User: The target is a bacterial acyl carrier protein: MTPEAIRAAVLSILGGIAPEVDLAAIRPDADLRDALDIDSMDFLRFVVRLDERLGVSVPEKDYARVRTLASCIAYLSERGASERGPPRPG

The starting antibody Fv, with heavy (HC) and light (LC) chains each numbered sequentially: VH: EVQLLESGGGLVQPGGSLRLSCAASGFTSSALLSSWVRQAPGKGLEWVSSIRVVGGSTYYADSVKGRFTISRDNSKNTLYLQMNSLRAEDTAVYYCARFEYDRYTGKITFEVWGQGTTVTVSS VL: QAVLTQPASLSASPGASASLTCTLRSGFRVGKFSIYWYQQKPGSPPQYLLRYSSDSIKQQGSGVPSRFSGSKDASANAGILLISGLQSEDEADYYCMIVDKYQQVFGGGTKLTVL

Backbone model:
Amino acid sequence: MTPEAIRAAVLSILGGIAPEVDLAAIRPDADLRDALDIDSMDFLRFVVRLDERLGVSVPEKDYARVRTLASCIAYLSERGASERGPPRPG
Amino acid sequence: EVQLLESGGGLVQPGGSLRLSCAASGFTSSALLSSWVRQAPGKGLEWVSSIRVVGGSTYYADSVKGRFTISRDNSKNTLYLQMNSLRAEDTAVYYCARFEYDRYTGKITFEVWGQGTTVTVSS
Amino acid sequence: QAVLTQPASLSASPGASASLTCTLRSGFRVGKFSIYWYQQKPGSPPQYLLRYSSDSIKQQGSGVPSRFSGSKDASANAGILLISGLQSEDEADYYCMIVDKYQQVFGGGTKLTVL
Repeated sequence: MTPEAIRAAVLSILGGIAPEVDLAAIRPDADLRDALDIDSMDFLRFVVRLDERLGVSVPEKDYARVRTLASCIAYLSERGASERGPPRPG
Repeated sequence: EVQLLESGGGLVQPGGSLRLSCAASGFTSSALLSSWVRQAPGKGLEWVSSIRVVGGSTYYADSVKGRFTISRDNSKNTLYLQMNSLRAEDTAVYYCARFEYDRYTGKITFEVWGQGTTVTVSS
Repeated sequence: QAVLTQPASLSASPGASASLTCTLRSGFRVGKFSIYWYQQKPGSPPQYLLRYSSDSIKQQGSGVPSRFSGSKDASANAGILLISGLQSEDEADYYCMIVDKYQQVFGGGTKLTVL
């Protein structure tokens, strides 16, 4: 995926977690937990969604590398992220 | 809907062991964190242990570290708590709880609690 | 010192509002945590009510009436559970909780009496 496509997918995932936040206003280097006022449970959900949607499993030792929008895009690009379809209903 | 059922409680002497189980049914596939929380008679809620679904990292209250082990069997969708070297202060109702999200809708469904299983540690 | 402090008891009249506080110890900033709230009636397991982090990040538990709501008072370093239009069935113990590095920390609970 291109960095632009990865960015769009990441923002889509964050929009599911924080639906009332203006995602276009997030600075690329801002800490996502602080920028979105999410706790460790929402951050864990974010990491799980990256695996489900983009096929990249983020081990706990690498959480610091996905804490900003810019670093997350770089991490996912490095790991060869590819768009996966949403889970099918039932 | 999701249902959790604890089992394995009972009466045990100090120094003994018990293994608690929490079977999950009727649900979505995505737990984020599974936990054991206990409540001693007449007391408040006390977190005991948690396990993350992704990566399997485990966390323990200081009062149980080295004595209790949390684990999961994903194929049976069952959470376990192995309790060794039990003490009188471990006497409580033990609840399992899950933080999860609905993979179908994408919405977070925080917290389903079981009915609890009673552990009594007495000579 | 306890990480979360709740008053032991609170009384309020039917139809009134109750404001239940959950104060974080110095060194914990309420702005950094979601505050989770639970109701427990005698002989029953706890039931999840809601969580509140901000107006953008909050969640009502399934089937929980909208008269239950969460907020924060940053100057008091506290989470707040507001119960409006109190009913007799709201008489219960109420616990707050935060998740700190995937470890859950509960408050001591508040017994709400509706008189």

All structures and binding effects here are predictions and may be mistaken.

What does HC L32->I/L33->I with LC S34->K/S53->T do?

Advisor: It is predicted to impair binding. Originally, both HC leucines lie against target M41, while LC S34 and S53 hydrogen-bond to target D39 and the D37 backbone, respectively. The variant cannot be placed reliably, so the cause is unclear.

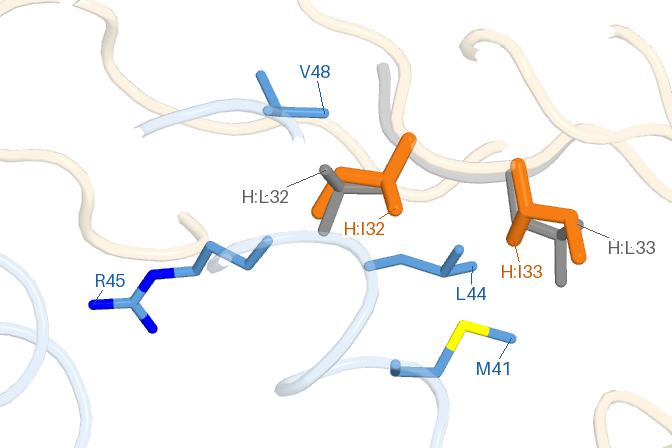
HC L32->I/L33->I near target M41 and V48, with old side chains gray, new ones orange and target residues blue. These views use one predicted model apiece and draw its polar contacts as dashes; some don't hold up in repeat predictions, and the text doesn't count them.

User: And HC I108->L?

Advisor: It comes out ahead in the prediction and becomes the incumbent. This CDR-H3 side chain eases away from target R45, while HC R103 gains a backbone hydrogen bond with target R49. Leucine's different branching may let the loop settle better.

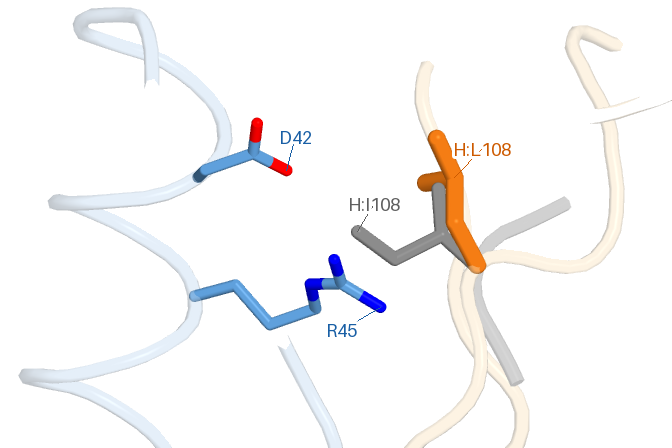
HC I108->L beside target D42 and R45.

User: What about HC F99->V/Y101->R/Y104->W with LC Y102->F?

Advisor: The modelled interaction gets much weaker, and no dependable pose emerges. The replaced aromatics covered target residues including M41, L44, V48 and P89. Arginine at HC 101 might also be repelled by target R45 and R49, but no mutation is isolated.

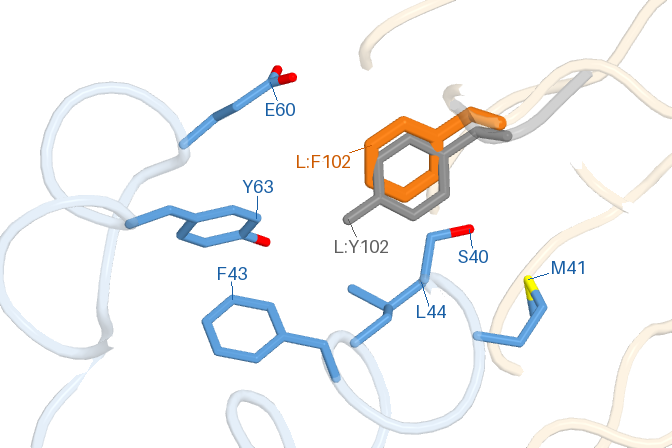
LC Y102->F, overlaid on the incumbent's pose, near target S40, L44 and Y63.

User: How does HC R52->L with LC R29->S/S53->K/Y102->F fare?

Advisor: It is predicted to improve binding and is carried forward. In CDR-L2, LC K53 keeps the backbone bond to target D37 and adds a salt bridge to target D42. HC L52 gives up arginine's bonds to target E60 and Y63 but stays against nonpolar L44, while HC Y59 now bonds to that glutamate. LC F102 meets target S40 and Y63, and LC 29 has no lasting contact either way.

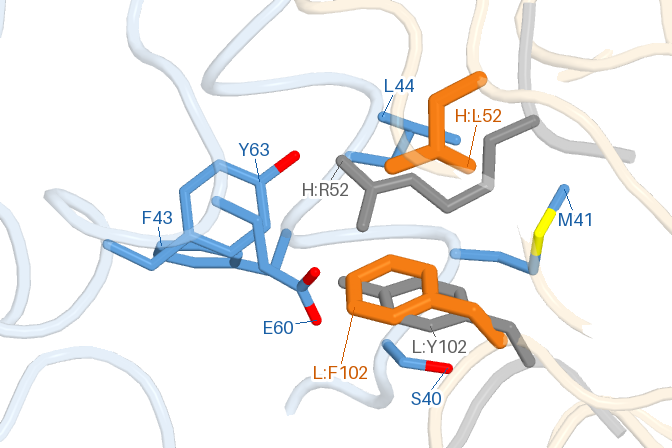
LC Y102->F and HC R52->L around target L44, E60 and Y63.

User: What happens with HC R103->Q/L108->I plus LC S34->D/D100->Y?

Advisor: This comes out behind in the prediction. LC D34 puts a negative charge near target D39 and D42, probably causing repulsion. HC 103 also loses contact with target E52, and the favorable HC 108 mutation is undone, so the cost may be shared.

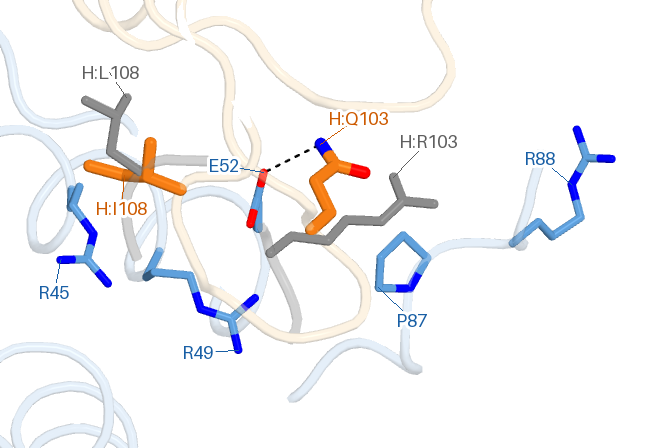
HC R103->Q/L108->I near target R45, R49 and E52.

User: And LC K53->N alone?

Advisor: It is predicted to destabilize the complex. Asparagine preserves the bond to the target D37 backbone but loses the salt bridge to D42. Although LC R51 takes up that bridge, lysine's reach and charge seem better suited to this acidic patch.

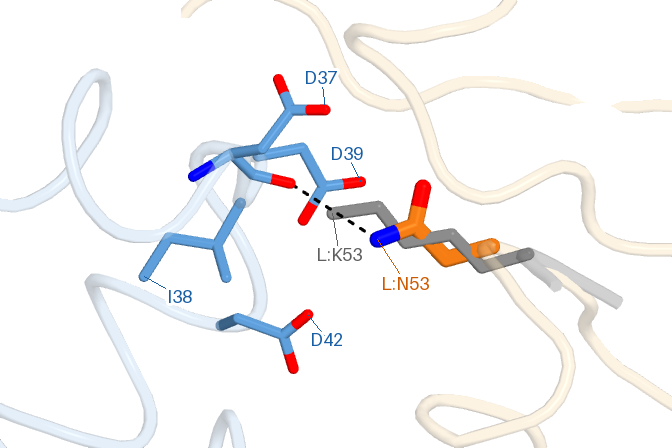
LC K53->N beside target D37 and D42.

User: What of HC V54->Y/Y101->H with LC S56->D/F102->N?

Advisor: The modelled interaction weakens sharply. HC 54 loses its packing against target V47 and V48, HC 101 its hydrogen bond to target E52, and LC 102 its contacts with target S40 and Y63. LC D56 also brings an acid beside target E20. Any of these could contribute.

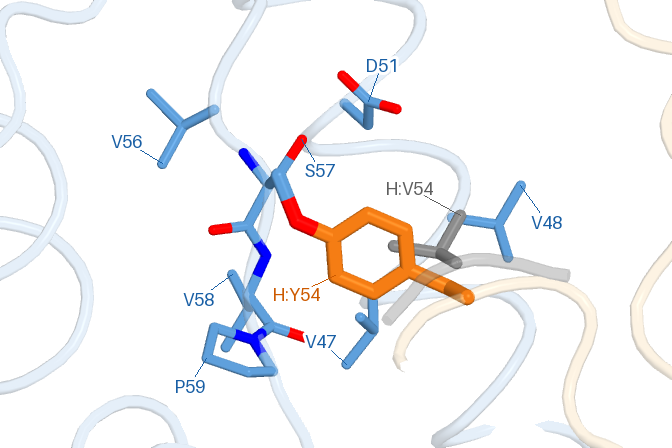
HC V54->Y among target V47, V48 and D51.

User: What does HC Y104->R do?

Advisor: Predicted binding is essentially unchanged, so the incumbent stays. This CDR-H3 position trades ring packing against target P89 for a backbone hydrogen bond with target R49, apparently an even exchange.

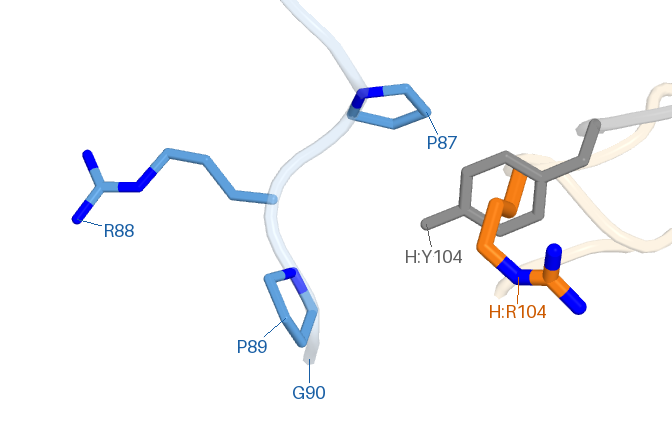
HC Y104->R near target P87, R88 and P89.

User: How about LC S29->R/I57->N/F102->Y?

Advisor: It is predicted to stabilize the complex and becomes the incumbent. In CDR-L1, LC R29 forms a salt bridge with target D37, and LC K32 settles against target I38. LC N57 only grazes target E20, where isoleucine packed, and LC Y102 keeps phenylalanine's contacts. The added charge pair is a plausible contributor, though not tested alone.

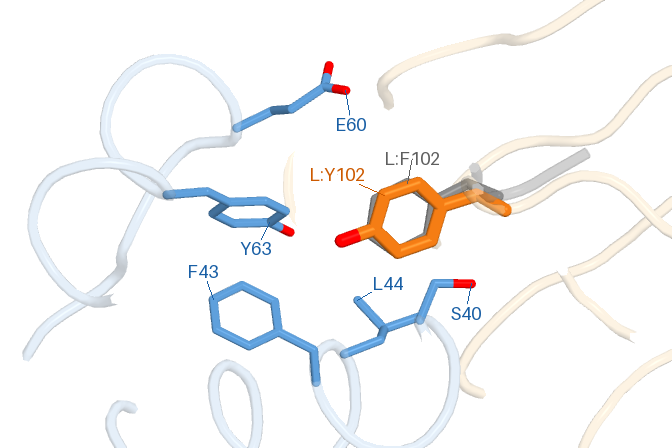
LC F102->Y beside target S40 and Y63.

User: And HC S57->T/F99->N/Y101->E with LC Y36->I?

Advisor: It comes out level in the prediction and is not kept. HC E101 pairs with target R45 and R49, replacing tyrosine's contacts with V48 and E52. Packing on target M41 thins, and LC K53 loses its salt bridge, so gains and losses may cancel.

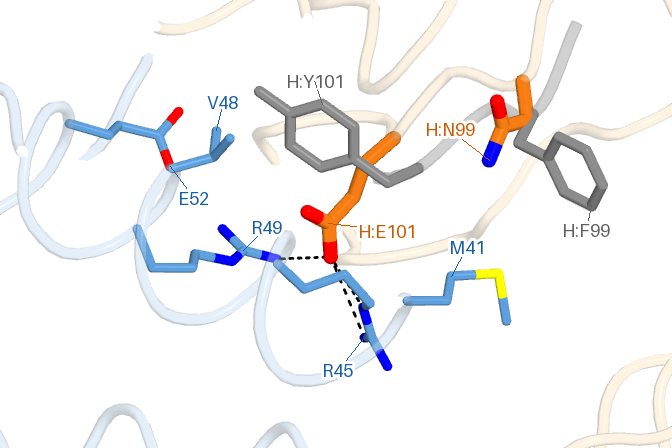
HC Y101->E/F99->N near target M41, R45 and R49.

User: What about HC L33->D/K107->P/L108->D with LC S34->T?

Advisor: The modelled interaction holds steady, leaving the incumbent in place. The aspartates give up most of the leucines' packing on target M41, L44 and R45, and LC K53 again loses its bridge. The contacts do not explain this tolerance.

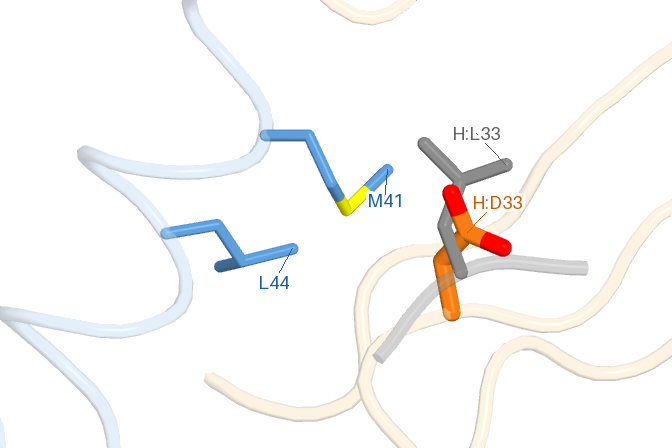
HC L33->D beside target M41 and L44.

User: And HC T105->E?

Advisor: It makes no appreciable predicted difference and is dropped. Threonine only brushes target R49, and glutamate finds no lasting partner, so little seems at stake here.

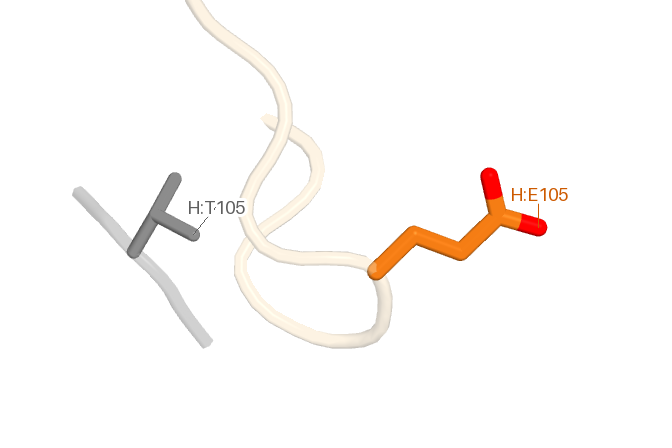
HC T105->E, with the old binder overlaid on the new pose and no target residue close enough to draw.

User: How does LC G31->S fare?

Advisor: It ties in the prediction, so glycine stays. Serine adds a hydrogen bond from CDR-L1 to target D37, which may merely replace bonds to water.

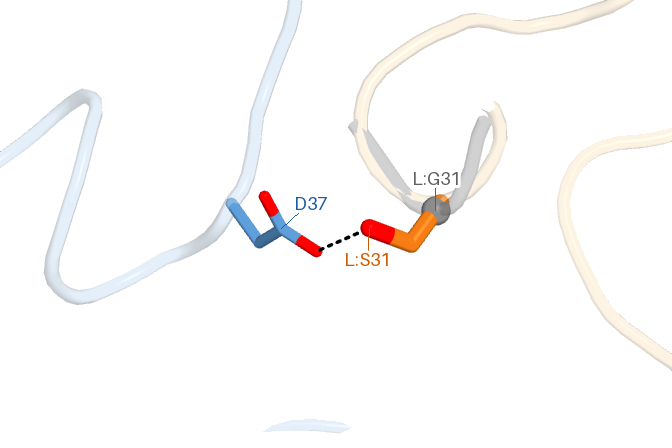
LC G31->S beside target D37.

User: What happens with HC Y104->F plus LC S34->T/S54->R?

Advisor: This is predicted to impair binding. HC F104 loses tyrosine's packing against target P86 and P89. LC R54 leaves target E20 to pair with D37, while LC R29 loses that same partner, suggesting competition between the arginines. LC T34 still hydrogen-bonds to target D39.

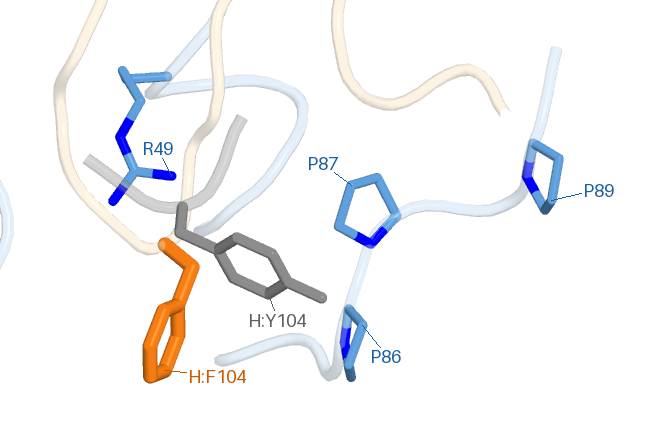
HC Y104->F near target P86, P87 and P89.

User: And HC F99->H?

Advisor: Predicted binding stays about the same, and phenylalanine is retained. Histidine also rests against target M41, so either ring appears adequate.

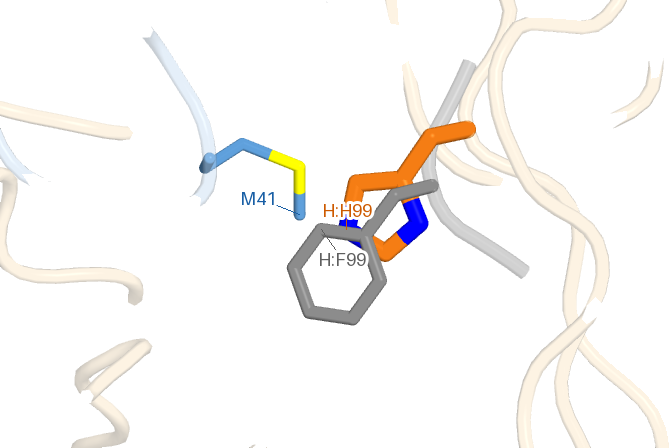
HC F99->H beside target M41.

User: What does HC L52->E with LC F33->N/S54->R do?

Advisor: It comes out far behind in the prediction. HC E52 gains a hydrogen bond to target Y63 but puts charge against nonpolar L44, which may be costly. LC N33 loses the ring's contact with target D39. LC R54 bridges to target E20 and D37, and again the LC R29 bridge disappears.

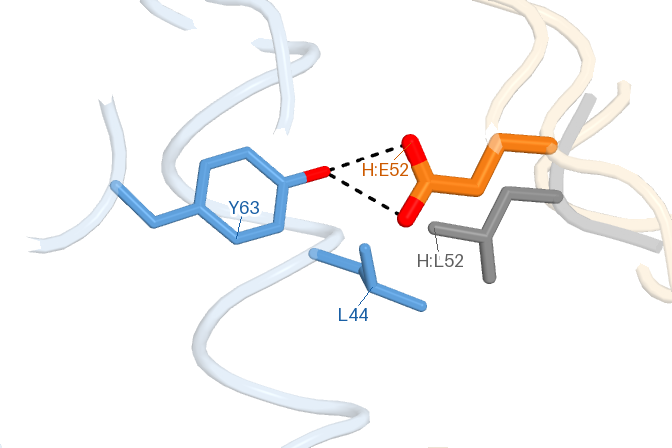
HC L52->E near target L44 and Y63.

User: Which design ranks best overall?

Advisor: The incumbent, carrying HC R52->L/I108->L and LC S53->K/I57->N, comes out far ahead of the start in the prediction, with moderate confidence in its interface.

Its sequence is: VH: EVQLLESGGGLVQPGGSLRLSCAASGFTSSALLSSWVRQAPGKGLEWVSSILVVGGSTYYADSVKGRFTISRDNSKNTLYLQMNSLRAEDTAVYYCARFEYDRYTGKLTFEVWGQGTTVTVSS VL: QAVLTQPASLSASPGASASLTCTLRSGFRVGKFSIYWYQQKPGSPPQYLLRYKSDSNKQQGSGVPSRFSGSKDASANAGILLISGLQSEDEADYYCMIVDKYQQVFGGGTKLTVL

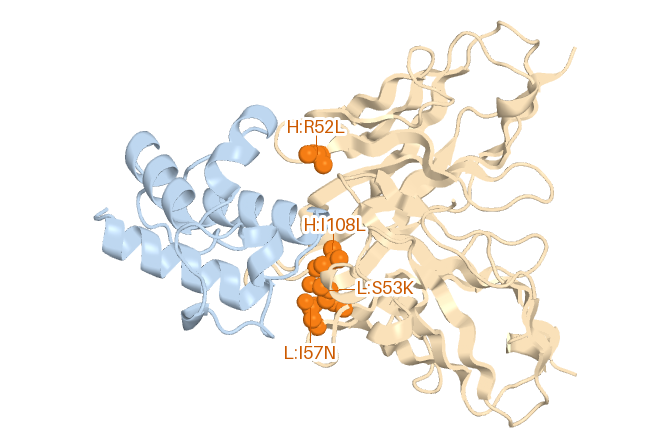
The final complex, with the target pale blue, the binder pale orange and side chains differing from the start as orange spheres.

User: What does this target want from a binder?

Advisor: The predictions favor well-placed positive charge facing the target's acidic D37, D39 and D42. LC K53 has direct support, outranking asparagine, although some combined variants lose its salt bridge without a net cost. LC R29 pairs with target D37 in the best design.

Against target M41, L44, R45 and V48, they favor mostly nonpolar packing: leucines at HC 32, 33, 52 and 108, valine at HC 54 and a ring at HC 99. Leucine beats isoleucine at HC 108, yet aspartates at HC 33 and 108 and asparagine at HC 99 are tolerated in combinations. An aromatic at LC 102 suits target S40 and Y63. HC 101 can use tyrosine to reach target E52 or, alongside other mutations, glutamate to reach target R45 and R49.

The predictions argue against charge at LC 34, an acid at HC 52, arginine at LC 54, and replacing the HC 101 and LC 102 aromatics together, though all these warnings come from combined mutations. An extra hydrogen bond, as at LC 31, need not improve predicted binding.